# A nanobody against a methyltransferase DNA-binding domain

The surface this nanobody covers is made of helices and loops, with charged side chains scattered among aromatic and aliphatic ones. It belongs to a methylated-DNA-[protein]-cysteine S-methyltransferase DNA binding domain-containing protein from Actinomycetota. All structures and binding outcomes here are computed, not measured.

Target sequence: MKRAPTSSVGLAVRAGRRTGPTPYARAVLDVVDRIPPGRVLTYGDVAELMGRGSPRTVGAVLSEHGREVPWQRVVQASGRPAEPYLREALVLLVEEGCPVQGERVDLAAARWDGQDSTGGR

Starting nanobody: EVQLVESGGGLVQPGGSLRLSCAASGFTTVARPMAWFRQAPGKEREGVSGIFTSIDRTYYADSVKGRFTISSDNAKNTVYLQMNSLRPEDTAVYYCAREKYGFGDDLDEYYYDYWGKGTLVTVSS

Computed backbone of the complex, before any changes:
Amino acid sequence: MKRAPTSSVGLAVRAGRRTGPTPYARAVLDVVDRIPPGRVLTYGDVAELMGRGSPRTVGAVLSEHGREVPWQRVVQASGRPAEPYLREALVLLVEEGCPVQGERVDLAAARWDGQDSTGGR
Amino acid sequence: EVQLVESGGGLVQPGGSLRLSCAASGFTTVARPMAWFRQAPGKEREGVSGIFTSIDRTYYADSVKGRFTISSDNAKNTVYLQMNSLRPEDTAVYYCAREKYGFGDDLDEYYYDYWGKGTLVTVSS
């Protein structure tokens, strides 16, 4: 995810409000928004849960739209948050009670099973 | 519950100084990006300065750079805005806010989920 360009300058922006995500991007954001605090998915898990896309395309969505959802709850297959926002993600994950060792989430302990009934907490 | 309470506003002459405080409860200010916004009469709310204490990041709108300093006191769970060399155009209601999921580098109010009630700063000769 990029730092300063979260301003709308680089987008076809400015029909009076922020440009909305594409249908694919909205689907990614909806999955990520369902991940409970203290739980994570990998980028591949998100694509698998949606039944389409790839880790790369999920990552592209979060790079552009991640500030709208708990983006920190999506990590690499190793459990490591992606650069360039690794430090930021770790701070947020630890605050949420996610089990972190070093720079990695303990996926065995924290991986979300995709069940919405726990998301009400 | 999350609460943000601003204080320290008042009437000051041009060239003067004020320090605003934002006392937070319900979360630790160290763990989330925090920011000051302001809204002048008849204008849209605009970002002033932000801080993400855990990663030692501060940032400022160009209009206040060099005059305003954002800081935090972790023991008091409080964020401050030191405003020096105040100008009439700094007159506004100043709001403290928390960024929900942000990276601590953006002052777009859309991304902030909790706001204080604001404190009025008037800079008048």

Residues are numbered sequentially along each chain, not by an antibody scheme. Each step makes replacements in the binder, starting from the running best and judged against it.

## CDR2 beside the target's Val91

Step 1 puts alanine in place of Ser54, which rests against the target's Val91. The variant is predicted to bind more tightly and becomes the running best. Alanine keeps the contact, and its methyl group probably suits a nonpolar neighbor better than a hydroxyl does.

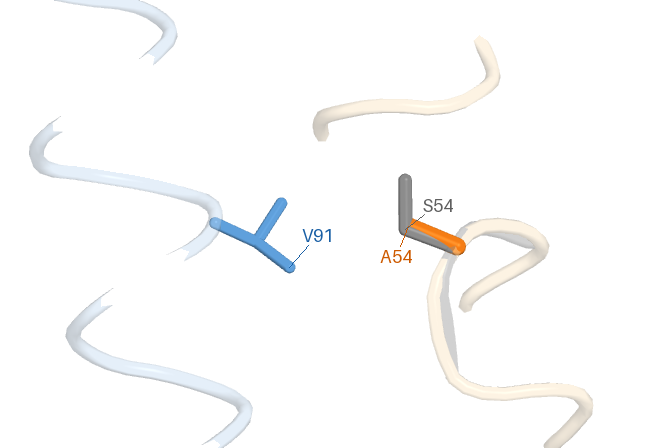
Alanine in place of Ser54 beside the target's Val91, with the old side chain gray, the new one orange and target residues blue. In every panel, a dashed line is a polar contact in that particular model; the description keeps to bonds found in a majority of the models.

## CDR3 around the target's Arg67 and Trp71

Step 2 combines leucine in place of Phe103, threonine in place of Asp106 and alanine in place of Tyr110. On the target, Phe103 lies against Arg67, Trp71 and Tyr85, Asp106 grazes Arg67, and Tyr110 leans on Glu68. Predicted binding is about the same, and the running best stands. In a shifted pose, Leu103 trades the target's Arg67 for Glu88, Thr106 still grazes Arg67, and Ala110 has no lasting contact. Gains and losses may cancel.

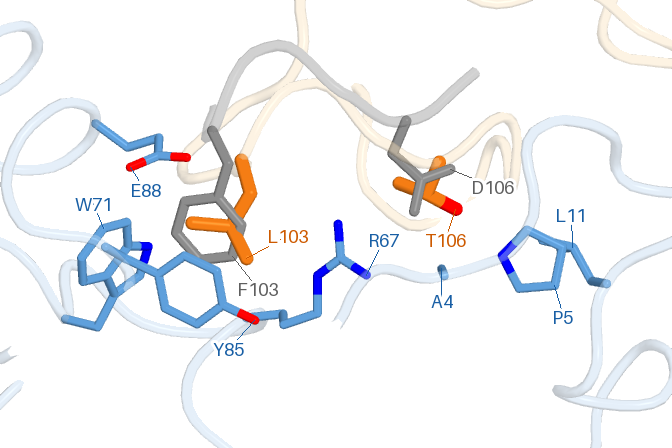
Leucine in place of Phe103 and threonine in place of Asp106, with target residues including Arg67, Trp71, Tyr85 and Glu88.

Step 3 tries glutamine in place of Gly102, tyrosine in place of Phe103 and isoleucine in place of Leu107. Gly102 brushes the target's Trp71 and Leu92, Phe103 sits as before, and Leu107 has no regular partner. This combination is predicted to bind far more weakly and is dropped. No reliable pose emerges; crowding at 102 is one possible cause, but the replacements cannot be separated.

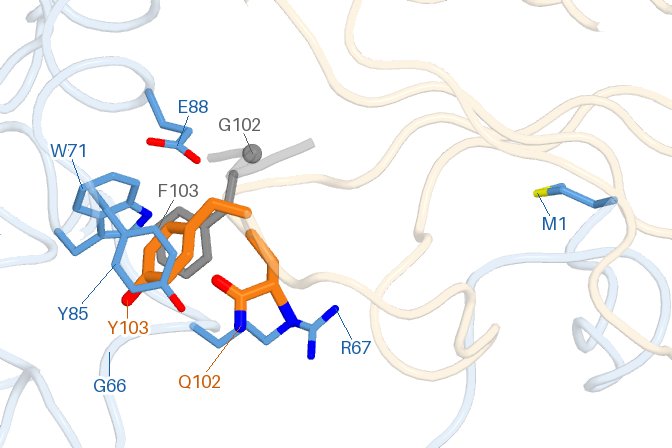
Tyrosine in place of Phe103 and glutamine in place of Gly102, with the target's Arg67, Trp71, Tyr85 and Glu88.

## CDR2 and CDR1 along the helix bearing the target's Glu88

In step 4, glutamate takes the place of Arg57, which forms a salt bridge with the target's Glu88. The result is predicted to bind much more weakly and is discarded. Its placement is uncertain, but reversing the charge presumably turns attraction into repulsion.

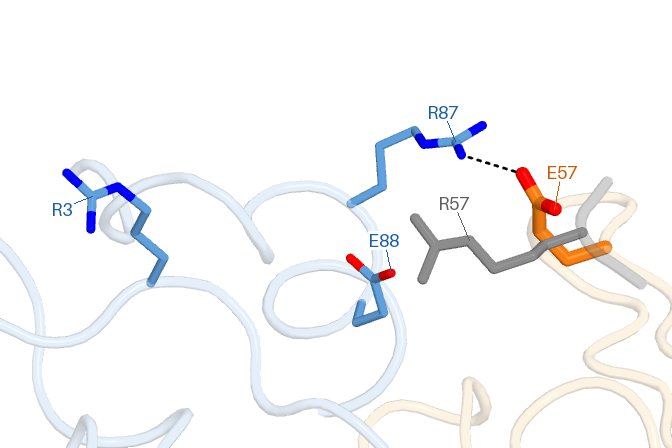
Glutamate in place of Arg57, with the target's Arg3, Arg87 and Glu88.

Step 5 places aspartate at Ile55, whose side chain nestles against the target's Arg87 and Glu88. The nanobody is predicted to bind far more weakly, with no convincing pose, so isoleucine stays. Aspartate probably gives up packing against the stems of those side chains while bringing negative charge near Glu88.

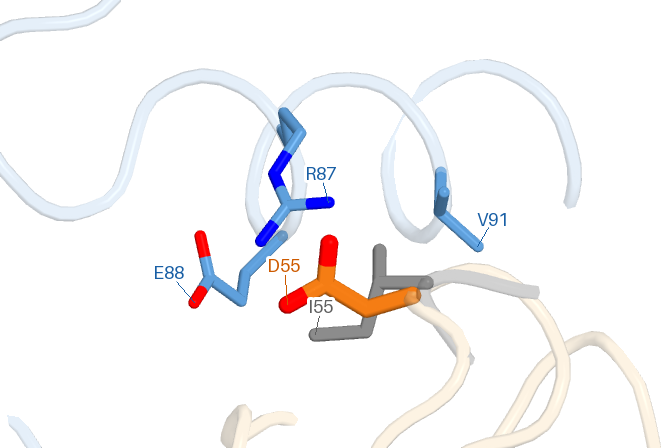
Aspartate in place of Ile55, with the target's Arg87, Glu88 and Val91.

Step 6 brings glutamate in place of Arg32, glutamine in place of Phe52 and leucine in place of Phe103. In the running best, Arg32 skims the target's Leu92 and Glu95, Phe52 covers its Glu88 and Val91, and Phe103 meets its Arg67, Trp71 and Tyr85. Predicted binding is much weaker, and none of these is kept. The complex cannot be modelled with confidence. Since Leu103 was tolerated in step 2, suspicion falls on placing an acid near the target's Glu95, on losing the ring at 52, or both.

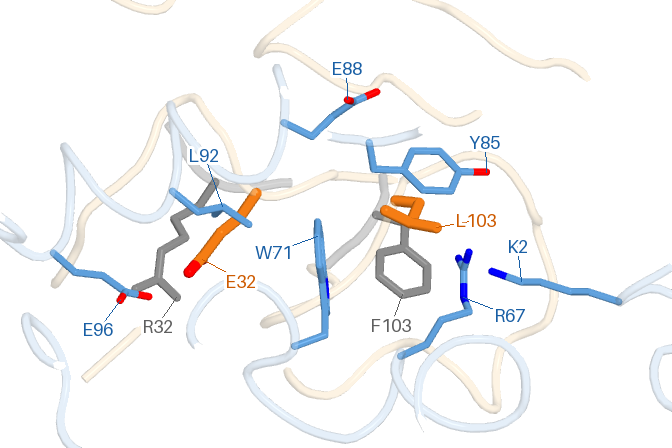
Leucine in place of Phe103 and glutamate in place of Arg32, with target residues including Arg67, Trp71, Tyr85, Glu88 and Leu92.

## Across the three loops

Step 7 uses valine in place of Ala31, valine in place of Ile55 and proline in place of Phe103. Ala31 touches the target's Glu95, Ile55 its Arg87 and Glu88, and Phe103 its Arg67, Trp71 and Tyr85. The design is predicted to bind more tightly, and all three carry forward.

The pose moves. Val31 reaches the target's Val91, Val55 retains the packing and makes a backbone hydrogen bond to its Arg87, and Pro103 meets its Arg67, Tyr85 and Glu88. The binder's Asp105 now lies against the target's Tyr85 and hydrogen-bonds to it. Better nonpolar fit or a stiffer CDR3 may help, but no single replacement can be credited.

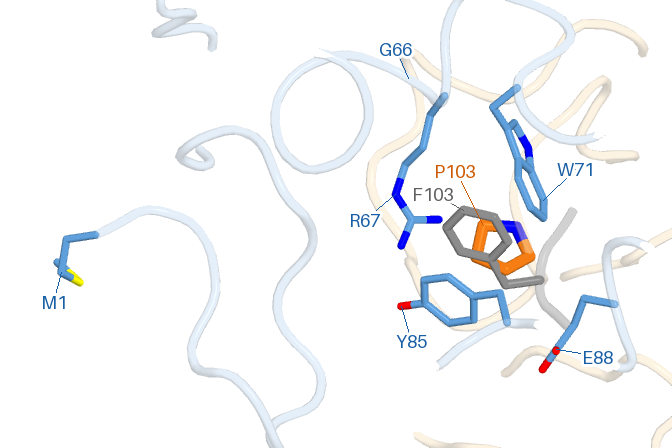
Proline in place of Phe103, with target residues including Arg67, Trp71, Tyr85 and Glu88.

Step 8 introduces aspartate in place of Pro103, serine in place of Leu107 and histidine in place of Tyr110. Pro103 has the contacts just described, Leu107 has no steady ones, and Tyr110 rests on the target's Glu68. The variant is predicted to bind much more weakly and is set aside. Without a dependable pose, an unfavorable charge near the target's Glu88 is only one candidate explanation.

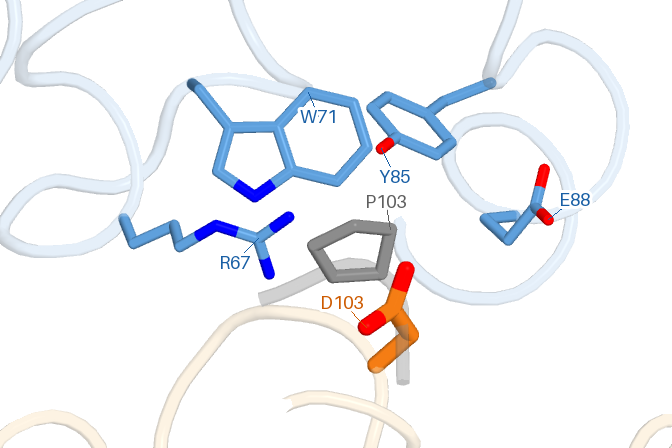
Aspartate in place of Pro103, with the target's Arg67, Trp71, Tyr85 and Glu88.

Step 9 tests asparagine alone in place of Tyr110, the ring against the target's Glu68. It is predicted to bind more weakly, so tyrosine remains. Asn110 holds no contact, the binder shifts, and Pro103 leaves the target's Glu88. The ring may help seat this version of CDR3, although alanine here was tolerated alongside other changes in step 2.

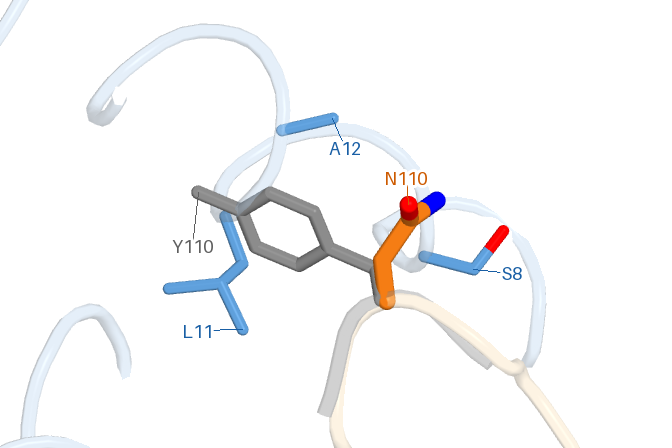
Asparagine in place of Tyr110, with the target's Ser8, Leu11 and Ala12.

Step 10 has serine in place of Gly102, glycine in place of Pro103 and phenylalanine in place of Tyr111. All three originals lie by the target's Arg67; Gly102 also brushes its Trp71, and Pro103 meets its Tyr85 and Glu88. Far weaker binding is predicted, and the running best is unchanged. The pose is unresolved. Altering adjacent glycine and proline residues could reshape the loop, though the lost hydroxyl at 111 may also matter.

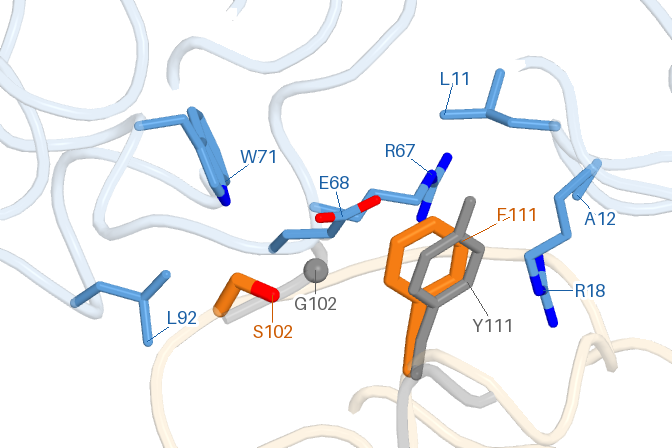
Phenylalanine in place of Tyr111 and serine in place of Gly102, with target residues including Arg18, Arg67, Glu68 and Trp71.

Step 11 puts serine in place of Val30, a CDR1 residue with no consistent target contact. This design is predicted to bind far more tightly and becomes the running best. Ser30 also stays clear of the target, so contacts do not explain the gain; an effect on loop shape is possible.

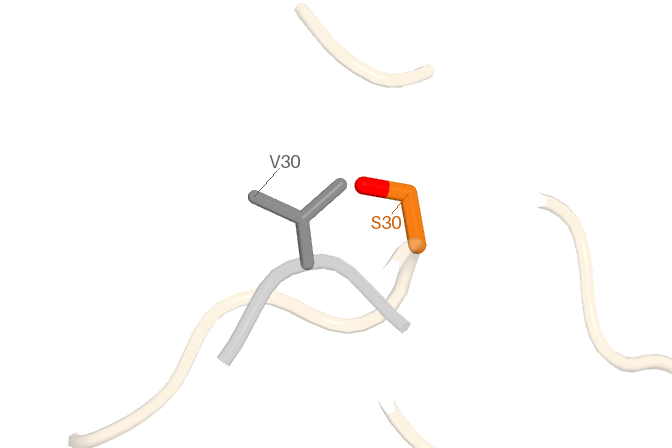
Serine in place of Val30, with no target residue near enough to be drawn.

## CDR3 facing the target's Arg67 and Tyr85

Step 12 sets methionine in place of Asp105, which forms a salt bridge with the target's Arg67 and both touches and hydrogen-bonds to its Tyr85. The variant is predicted to bind more weakly and is not kept. Met105 lies against both residues, while the binder's Glu99 pairs with Arg67 in a shifted pose. Packing apparently cannot make up for the carboxylate's polar bonds.

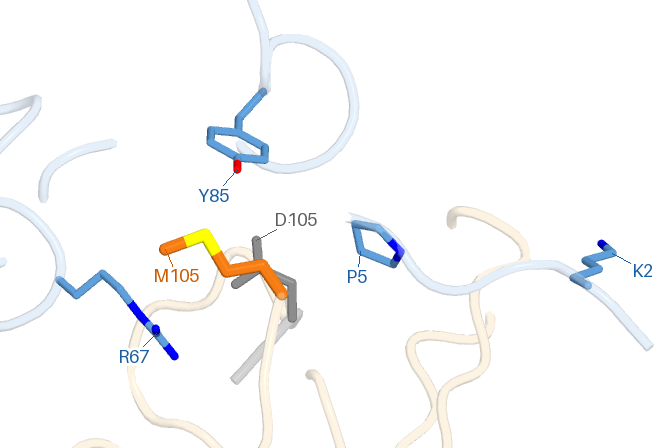
Methionine in place of Asp105, with the target's Lys2, Pro5, Arg67 and Tyr85.

Step 13 tries arginine in place of Pro103, which in the running best sits among the target's Arg67, Trp71, Tyr85 and Glu88. Binding is predicted to weaken, so proline stays. Arg103 touches both aromatic rings and hydrogen-bonds to the backbone of the target's Leu62, but it comes close to the like-charged Arg67. The pose moves and Asp105 loses its packing against the target's Tyr85. Repulsion and added bulk probably outweigh the new bond.

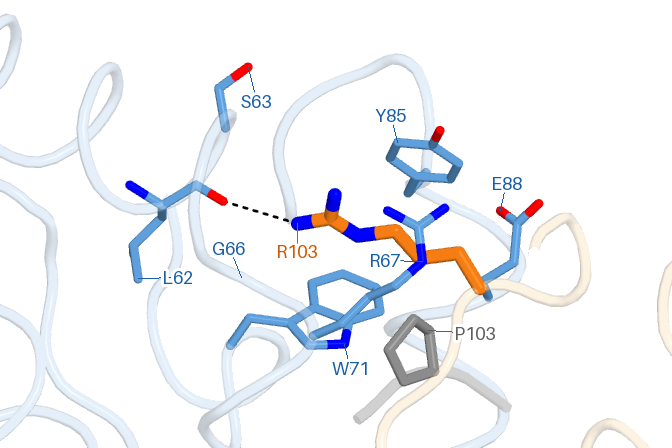
Arginine in place of Pro103, with target residues including Leu62, Arg67, Trp71 and Tyr85.

Step 14 puts proline in place of Asp105, the partner of the target's Arg67 and Tyr85. The design is predicted to bind far more weakly and is dropped. The pose changes and Glu99 again pairs with the target's Arg67, but Pro105 keeps no stable contact. Losing packing as well as polar bonds may explain why it fares worse than methionine.

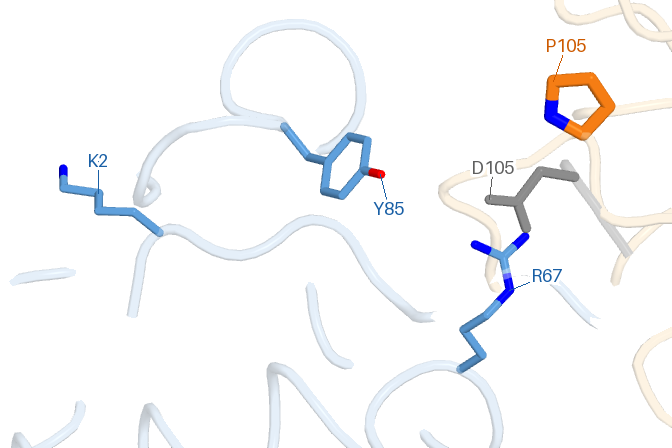
Proline in place of Asp105, with the target's Lys2, Arg67 and Tyr85.

In step 15, glutamate stands in place of Gly102, which lightly touches the target's Arg67, Trp71 and Leu92. Predicted binding falls sharply, and glycine is retained. As with the combinations containing glutamine or serine here, no trustworthy pose appears. The site may lack room for a side chain, or need a backbone shape that glycine allows.

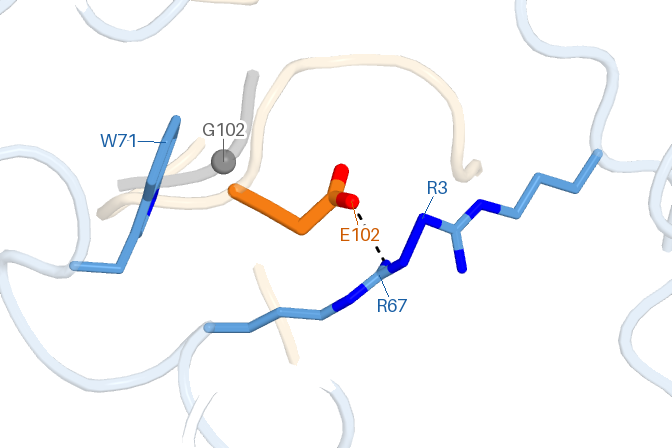
Glutamate in place of Gly102, with the target's Arg3, Arg67 and Trp71.

Step 16 places tryptophan at Glu99, which only grazes the target's Arg67. The variant is predicted to bind much more weakly and is discarded. Trp99 lies against that arginine, and in the altered pose Arg32 meets the target's Leu92 and Tyr110 hydrogen-bonds to its Glu68. However, Tyr101 leaves the target's Glu68, Pro103 leaves its Trp71, and Asp106 loses a salt bridge to its Arg67. The large ring seems to displace more than it adds.

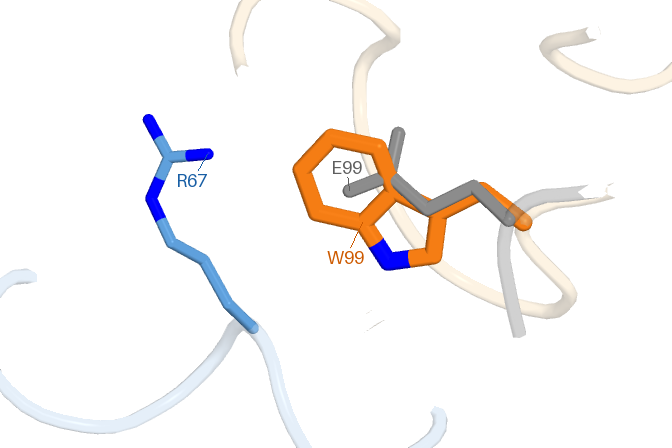
Tryptophan in place of Glu99, with the target's Arg67.

## The whole interface

The overall best comes from step 11 and carries Ser30, Val31, Ala54, Val55 and Pro103. It is predicted to bind far more tightly than the starting nanobody, with a confidently modelled interface.

Final sequence: EVQLVESGGGLVQPGGSLRLSCAASGFTTSVRPMAWFRQAPGKEREGVSGIFTAVDRTYYADSVKGRFTISSDNAKNTVYLQMNSLRPEDTAVYYCAREKYGPGDDLDEYYYDYWGKGTLVTVSS

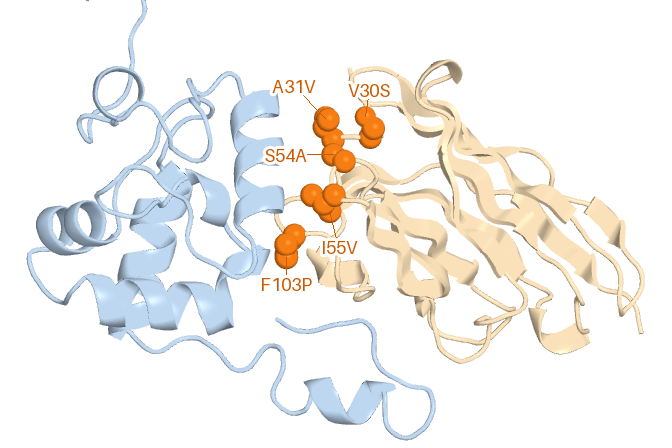
The final complex, with the target pale blue, the binder pale orange and side chains that differ from the start as orange spheres.

Along the target's helix from Arg87 to Glu95, the predictions favor nonpolar binder residues at 31, 52, 54 and 55, flanked by Arg57 pairing with the target's Glu88 and Arg32 with its Glu95. Nearby, they prefer serine to valine at 30, for reasons that remain unclear.

Around the target's Arg67, Trp71 and Tyr85, they favor glycine at 102, an uncharged, nonpolar residue such as proline at 103, aspartate at 105 and tyrosine at 110. The binder's Tyr101 also hydrogen-bonds to the target's Trp71 through the backbone, and Asp106 and Asp108 pair with its Arg67 and Arg17, though none of these was tested alone.

The predictions argue against acids at 55, 57 or 102, arginine at 103, a bulky ring at 99, and giving up the carboxylate at 105.